A nanobody against a Cohnella DUF4258 domain-containing protein

Target, the DUF4258 protein: MELELIVRVTDHAYDQYCHRVGFIGRAELRNLMTSEIAGGNYHKEEQFLLVDGVWWVQEGDDNTMLLITCYGRSNFDIPKAIKWARRNNDRISL

Starting nanobody (VHH): EVQLAESGGGLVEPGGSLRLSCAASGRISRSYLMGWGRQAPGKQRELVATIIGDLPPYYVDSVKGRFTISRDNAKNTVYLQMNSLKPEDTAVYYCNALEFGSIYDSDESWGQGTQVTVSS

Folding the sequences together gives this model.
């Protein structure tokens, strides 16, 4: 028996994708992400996921990946950028 | 939101130099990151250079040693000094900026672009 990865996209992440990358139907986006991830066409670093040049924040358990934020096709290395921003945000306490 | 104003583009001969400037205005936080991208006709926009805080600047391989990115935090301005320009550097150059409200909330803005043409 082979377990299937379930990919879900929050309303927030979907809206961000449409705004930052381009319009797509919810089901079409879920299918695209499932196909890319199942095919191994991604880079994952902790909660950050890179698929076809698009950065996401993901979380989930063994069989489920929930895409909760879409940064889009960022010019920046998102893991490095957020790490730096967190260090400086915490010090400023804003 | 952040507003970006680029300047300094133009026509230059191969081997020449240009300095691009990009002033950021509006609501600006201390976590504000800046960079440059470019888009040649018929191509996707590509990364050129970025500054992430006090980390060493990042450059795409094709411009290393020729381009220098710098930032004046007091003026919220980023610069791109472009030396030894080649015809393949011809593109619209875009300033861009990234800010995080949280890990789940970010704002990445792009300017209108400035044309750089390297031709004999």
């Amino acid at each position: 028996m082979e377990l299937e990865l379930i990919v879900r996209v929050t309303d927030h992440a979907y809206d961000q994708y449409c705004h930052r990358v381009g319009f797509i139907g919810r089901a079409e986006l879920r299918n695209l992400m499932t196909s890319e991830i199942a095919g191994g066409n991604y880079h994952k670093e902790e909660q950050f996921l890179l698929v076809d040049g698009v950065w996401w924040v993901q979380e989930g358990d063994d069989n489920t990946m929930l895409l909760i934020t879409c940064y889009g096709r960022s010019n920046f290395d998102i893991p490095k950028a957020i790490k730096w921003a967190r260090r400086n945000n915490d010090r400023i306490s804003l | 939101e952040v507003q970006l104003a680029e300047s300094g583009g133009g026509l230059v001969e191969p081997g020449g130099s240009l300095r691009l400037s990009c002033a950021a205005s509006g609501r600006i936080s201390r976590s504000y990151l800046m960079g440059w991208g470019r888009q040649a006709p018929g191509k996707q926009r590509e990364l050129v250079a970025t500054i992430i805080g006090d980390l060493p600047p990042y450059y795409v391989d094709s411009v290393k040693g020729r381009f220098t990115i710098s930032r004046d935090n007091a003026k919220n301005t980023v610069y791109l000094q472009m030396n030894s320009l080649k015809p393949e550097d011809t593109a619209v150059y875009y300033c861009n900026a990234l800010e995080f409200g949280s890990i789940y909330d970010s704002d990445e803005s792009w300017g209108q672009g400035t044309q750089v043409t390297v031709s004999s």

The starting design gripped the target with all three CDRs and part of its framework. The binder's L33 and I52 lay against target F76, A81 and W84, while its W36, L47, T50, N96 and W110 gathered around loop residue N75 of the target. From CDR3, F100 packed on target Y71 and the helix bearing A81, I82 and A85, and I103, Y104 and S106 made backbone hydrogen bonds to target Y71, H12 and R20, respectively.

All structures and binding effects here were predicted by computer, not measured. Numbering is sequential along each chain rather than by an antibody scheme. Every edit was to the binder, and each mutant was compared with the baseline, the best design up to that point.

1. G35S+D54L changed a CDR1 glycine that grazed target N75 and F76, and a CDR2 aspartate that grazed target W84. The mutation was predicted to compromise affinity. No reliable pose emerged, so the cause was unclear, although serine may have crowded a spot suited to glycine.

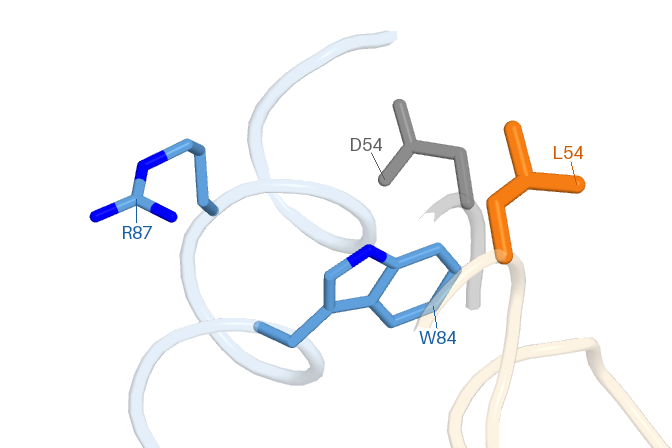
D54L beside target W84 and R87, with the old side chain gray, the new one orange and target residues blue. These views use one predicted model apiece and draw its polar contacts as dashes; some don't hold up in repeat predictions, and the text doesn't count them.

2. Here L55E+L98M was examined. L55 in CDR2 had no lasting target contact, and L98 in CDR3 packed on target F76. Modelled binding was diminished, and the mutant could not be placed with confidence. Flexible methionine may have fitted the aromatic ring less well than leucine, but the added charge could equally have been responsible.

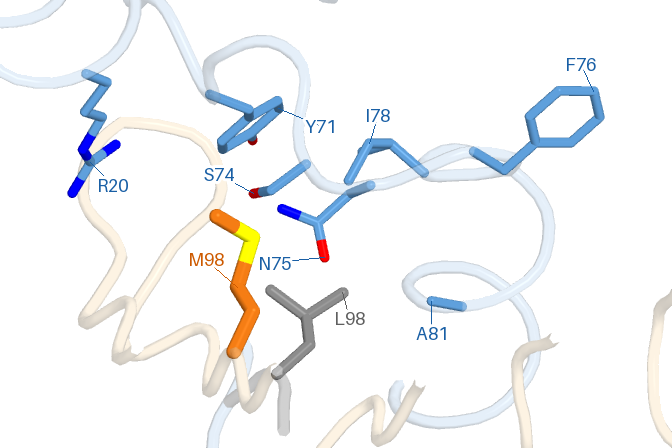
L98M among target R20, Y71, F76 and I78.

3. L98Q+S106T altered the same leucine and a CDR3 serine that packed on target Y71 and hydrogen-bonded to R20 through both backbone and side chain. The predicted effect on binding was unfavorable. The pose was uncertain; possibly the polar amide suited target F76 poorly, or threonine's extra methyl disturbed the bonds to R20.

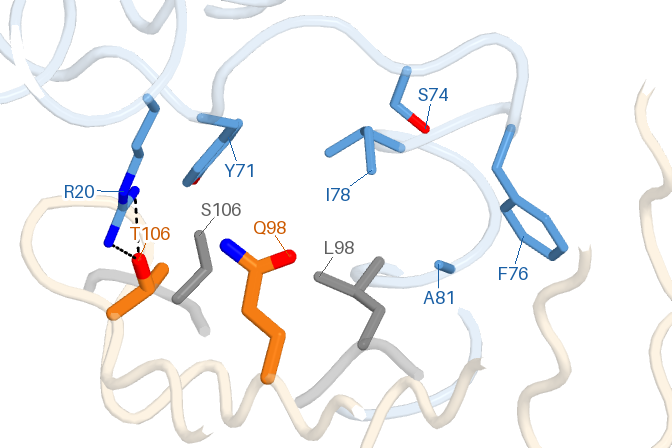
S106T and L98Q with target R20, Y71 and F76.

4. G35P+D54Y returned to the residues that brushed target N75 and F76 (G35) and W84 (D54). For this variant, the computed strength of binding shrank sharply, and no dependable pose was found. Proline lacks a backbone NH and may have distorted the nanobody's strand, though tyrosine's bulk could also have mattered.

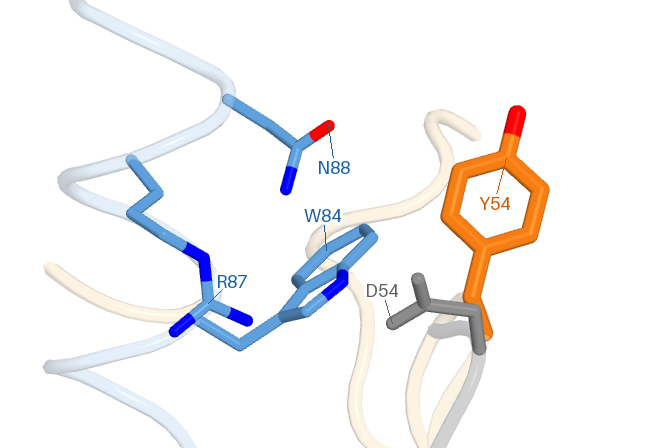
D54Y, laid onto the earlier design's pose, near target W84, R87 and N88.

5. S31G+G101L+I103L spanned CDR1 and CDR3. S31 packed on target A85 and hydrogen-bonded to N89, G101 made no regular contact, and I103 packed on target Q47 and bonded to Y71 through its backbone. The mutation was predicted to boost affinity, and this mutant became the baseline. L103 kept isoleucine's contacts and also reached target strand residues F48 and V57, suggesting that leucine's branching suited this hydrophobic patch. G31 only skimmed target W84 and A85, and L101 found no stable partner. Elsewhere, binder L47 settled on target S74 and binder D54 on W84. The gain could not be assigned to one edit.

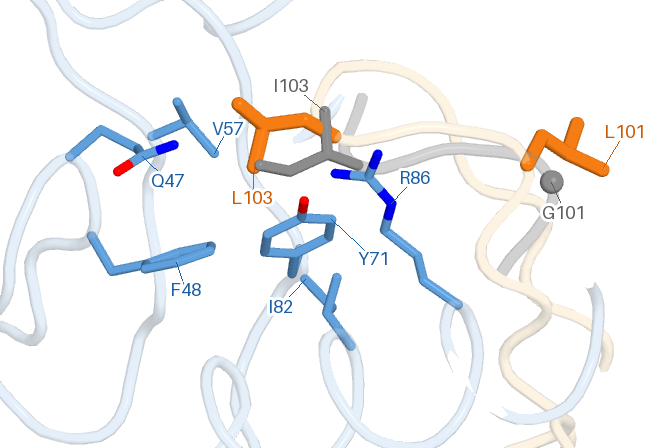
I103L and G101L with target Q47, F48, V57 and Y71.

6. The next mutant was L33Y+T50L. In the baseline, L33 of CDR1 packed on target F76, which T50 of CDR2 touched lightly. Predicted binding was greatly diminished, with no trustworthy pose. Enlarging both side chains at once may have left too little room for that phenylalanine.

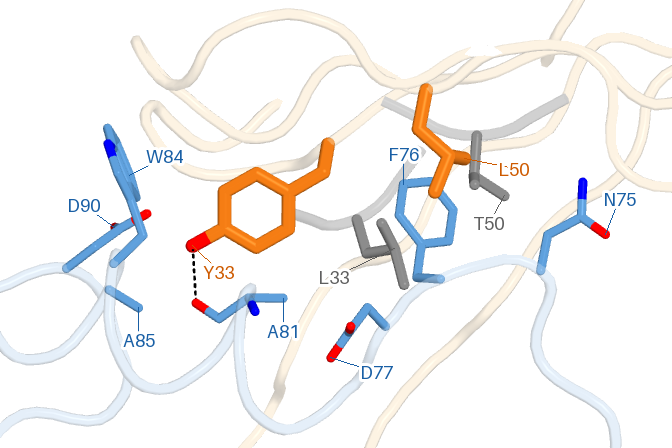
L33Y and T50L around target N75, F76, A81 and W84.

7. Y58N+S106H replaced a CDR2 tyrosine lying on target N75 and F76, and the serine bonded to target R20. The computed effect on binding was strongly unfavorable. N58 hydrogen-bonded to the backbone of target N75 and still packed on F76. H106 packed on target R20 and Y71 and bonded to R20, but the backbone bond that serine had made was gone, as was binder L47's contact with target S74. The larger ring may have pushed CDR3 out of position.

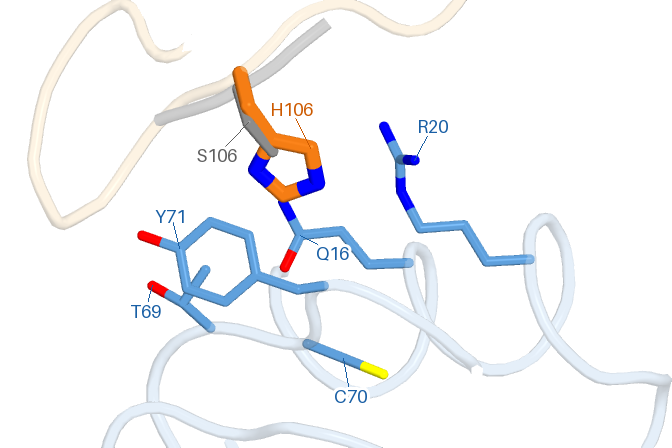
S106H beside target Q16, R20 and Y71.

8. Y58G+E108Y removed that same tyrosine from target N75 and F76 and changed a CDR3 glutamate that by then packed on target R20. The predicted strength of binding grew, and both edits joined the baseline. G58 made a backbone hydrogen bond to target N75, and Y108 lay on R20, a pairing that can benefit from cation–π attraction. Binder T50 now bonded to target N75 and packed on F76, and binder V60 met N75, although binder Y104 left target V57. Dropping the side chain at 58 may have let the target loop nestle closer, but neither edit was tested alone.

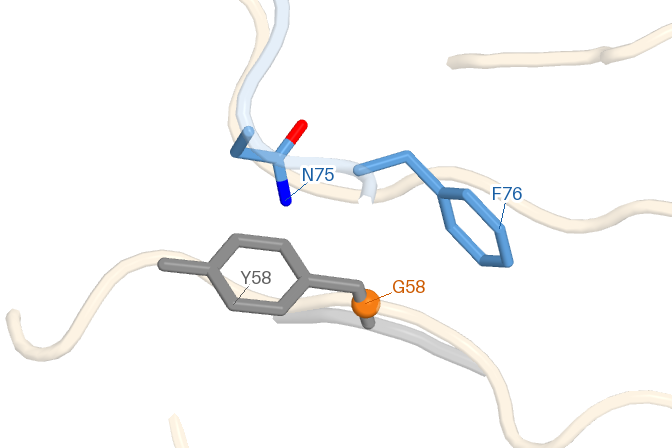
Y58G next to target N75 and F76.

9. E99N+Y104Q lay wholly in CDR3, where E99 had no consistent target contact and Y104 made a backbone hydrogen bond to target H12. The mutation was predicted to compromise affinity severely. N99 remained out of contact and Q104 only grazed target H12, while binder G58 and V60 lost their hold on target N75. Glutamine can offer the same backbone bond, so tyrosine's ring may have been what held the loop in place to form it.

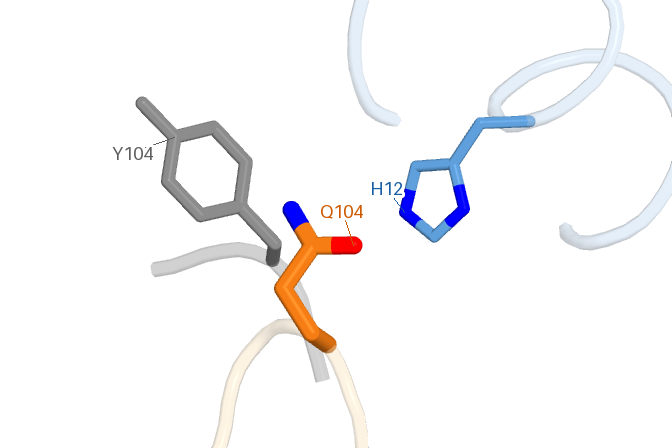
Y104Q near target H12, with the old binder laid onto the new pose.

10. T50W+L103N+Y104Q changed several contact residues. T50 bonded to target N75 and packed on F76; L103 packed on target F48 and V57, with backbone bonds to T69 and Y71; and Y104 bonded to target H12. Modelled binding was much weaker, and the pose was unresolved. Tryptophan was plausibly too large and asparagine too polar for their sites, and Y104Q had already appeared in a weaker mutant.

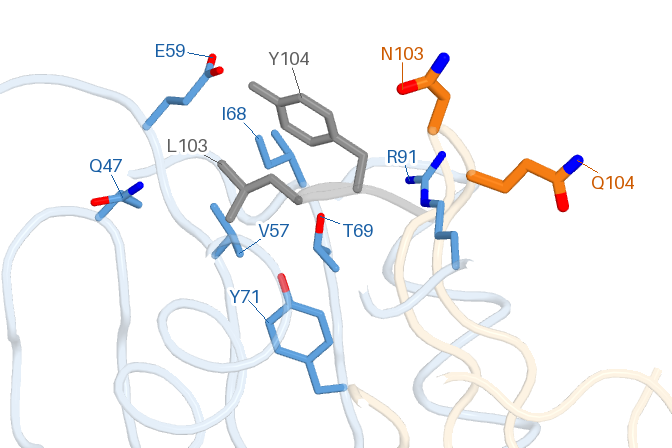
L103N and Y104Q, laid onto the earlier design's pose, with target Q47, V57, I68 and Y71.

11. T50K+F100L exchanged the threonine at target N75 and F76, and the CDR3 phenylalanine nested among target Y71, I78, A81 and I82. The predicted effect was highly unfavorable, and no convincing complex formed. Leucine may have underfilled the hydrophobic pocket, while lysine, like the earlier replacements at 50, may have been too big.

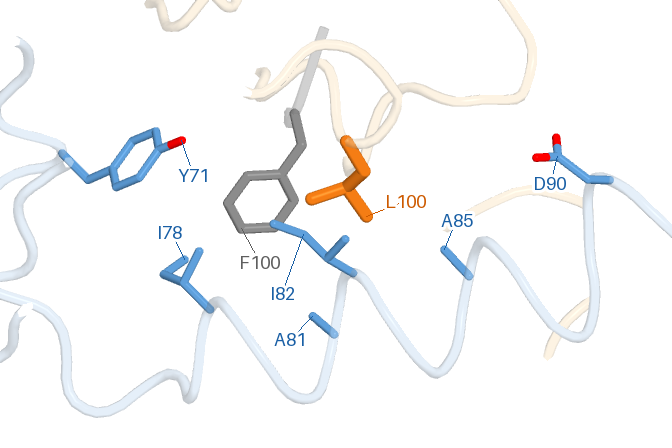
F100L among target Y71, I78, A81 and I82.

12. Y32T+E99K edited a CDR1 and a CDR3 residue, neither in sustained contact with the target. For this variant the computed strength of binding grew, making it the new baseline. T32 just reached target D90, and K99 still had no steady partner. However, binder S29 gained a hydrogen bond to target D90, and binder F100 and S102 packed on target I92 and S93, respectively, while binder I52 lost target W84. The benefit was probably indirect, perhaps a reshaping of the CDRs that accommodated the target's C-terminal stretch.

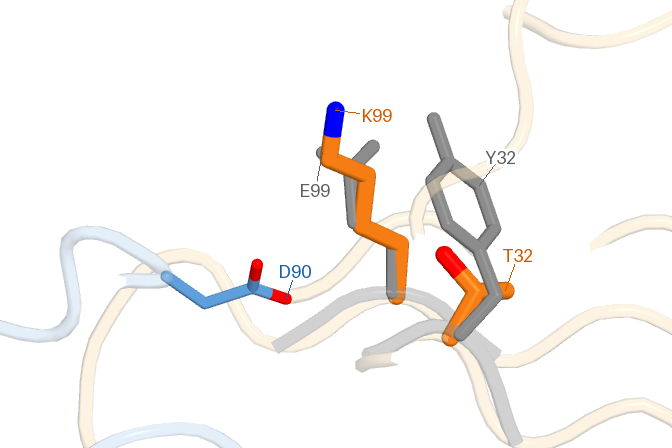
Y32T and E99K, shown with target D90.

13. G53L+D105K+Y108S altered a CDR2 glycine that skimmed target W84, a CDR3 aspartate hydrogen-bonded to target H12, and the tyrosine on target R20. The mutation was predicted to cut affinity steeply and gave no reliable pose. Charge reversal near target H12, loss of the ring on R20 and crowding at W84 were all possible causes.

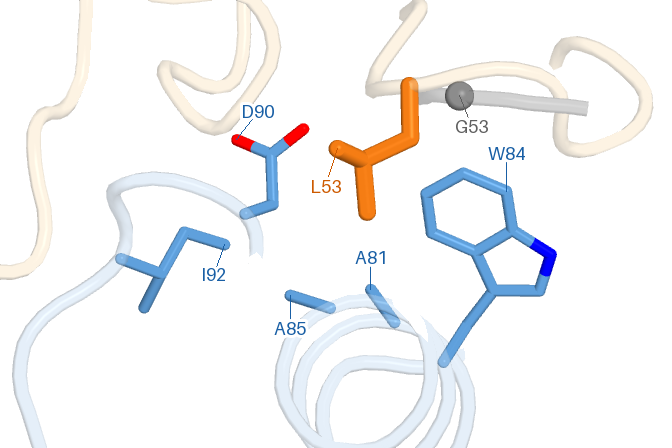
G53L near target A81, W84 and A85.

14. Here G31D+L98P+Y108H was examined. G31 lightly touched target W84, A85 and D90; L98 by then only brushed target R20, Y71 and I78; and Y108 rested on R20. Predicted binding fell greatly, leaving the placement uncertain. Aspartate may have been repelled by target D90, or proline may have bent the base of CDR3.

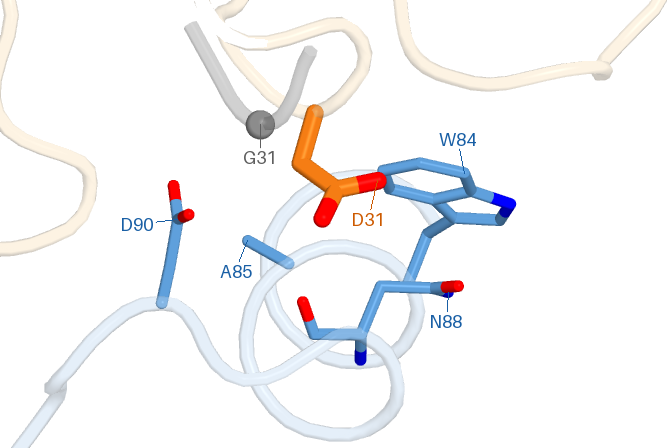
G31D, laid onto the earlier design's pose, beside target W84, A85 and D90.

15. L98V+S102A trimmed the leucine skirting target R20, Y71 and I78, and the CDR3 serine packed on target S93. The modelled effect on binding was strongly unfavorable, with no confident placement. The contacts did not explain so large a loss from such modest changes; either residue may have supported the shape of CDR3.

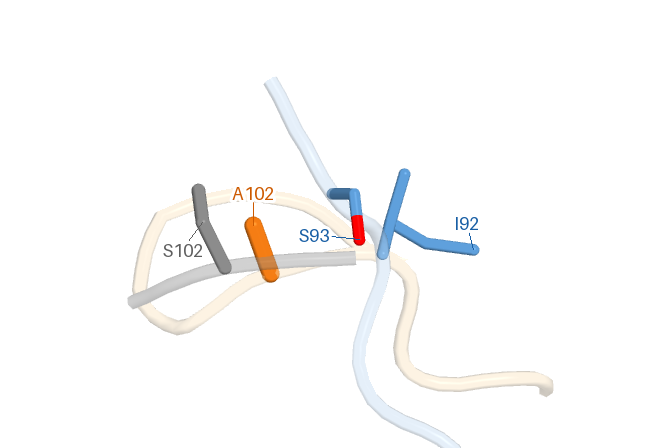
S102A beside target I92 and S93.

16. G53D+L101M+L103F changed the glycine by target W84, a leucine grazing target R91, I92 and S93, and L103. That residue packed on target Q47, F48 and L94 and made backbone bonds to T69, Y71 and S93. The predicted strength of binding shrank markedly, and no clear pose was obtained. Phenylalanine may have overfilled a closely fitted site, or position 53 may have had no room for a side chain.

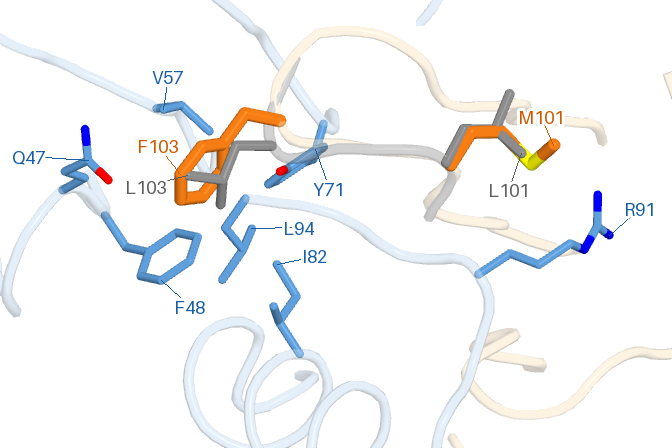
L103F and L101M with target Q47, F48, R91 and L94.

The best design overall was mutant 12, carrying S31G+Y32T+Y58G+E99K+G101L+I103L+E108Y. It was predicted to bind far better than the start, with a confidently modelled interface.

Final sequence: EVQLAESGGGLVEPGGSLRLSCAASGRISRGTLMGWGRQAPGKQRELVATIIGDLPPGYVDSVKGRFTISRDNAKNTVYLQMNSLKPEDTAVYYCNALKFLSLYDSDYSWGQGTQVTVSS

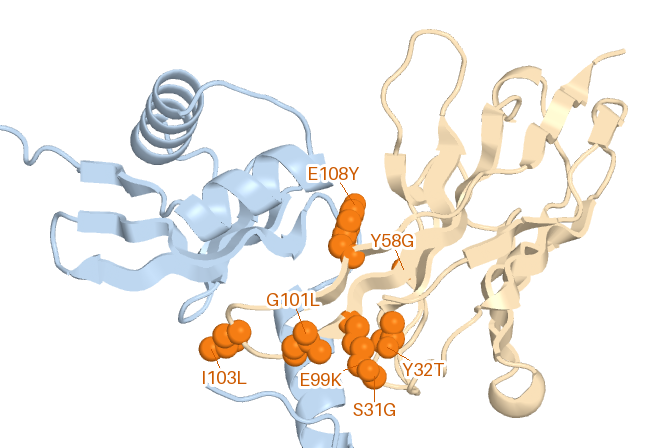
The whole final complex, with the target pale blue, the binder pale orange and side chains that differ from the start as orange spheres.

Because edits always came in groups, the preferences at individual positions remained inferences. The predictions favored a CDR3 with aromatic F100 in the pocket of target Y71, I78, A81, I82 and I92, and leucine at 103, packed on target Q47, F48 and L94 with its backbone bonded to T69, Y71 and S93. The polar side of the site suited binder Y104 (bonded to target H12, Q16 and E59), D105 (bonded to H12), and a small S106 and aromatic Y108 at target R20.

Around target N75 and F76, they favored a compact, hydrogen-bonding T50 and glycine at 58, with aliphatic L33, I52 and L55 covering F76. Binder R30, D54 and L55 lay on target W84, and binder S29 supplied a hydroxyl near D90, to which it hydrogen-bonded.

The changes to avoid were those found in mutants with weaker predicted binding: larger residues at binder positions 33, 50 and 106, replacement of G35 or G53, loss of the rings at 100 and 104, a polar or aromatic residue at 103, a positive charge at 105, and replacement of L98, however slight its final contacts appeared.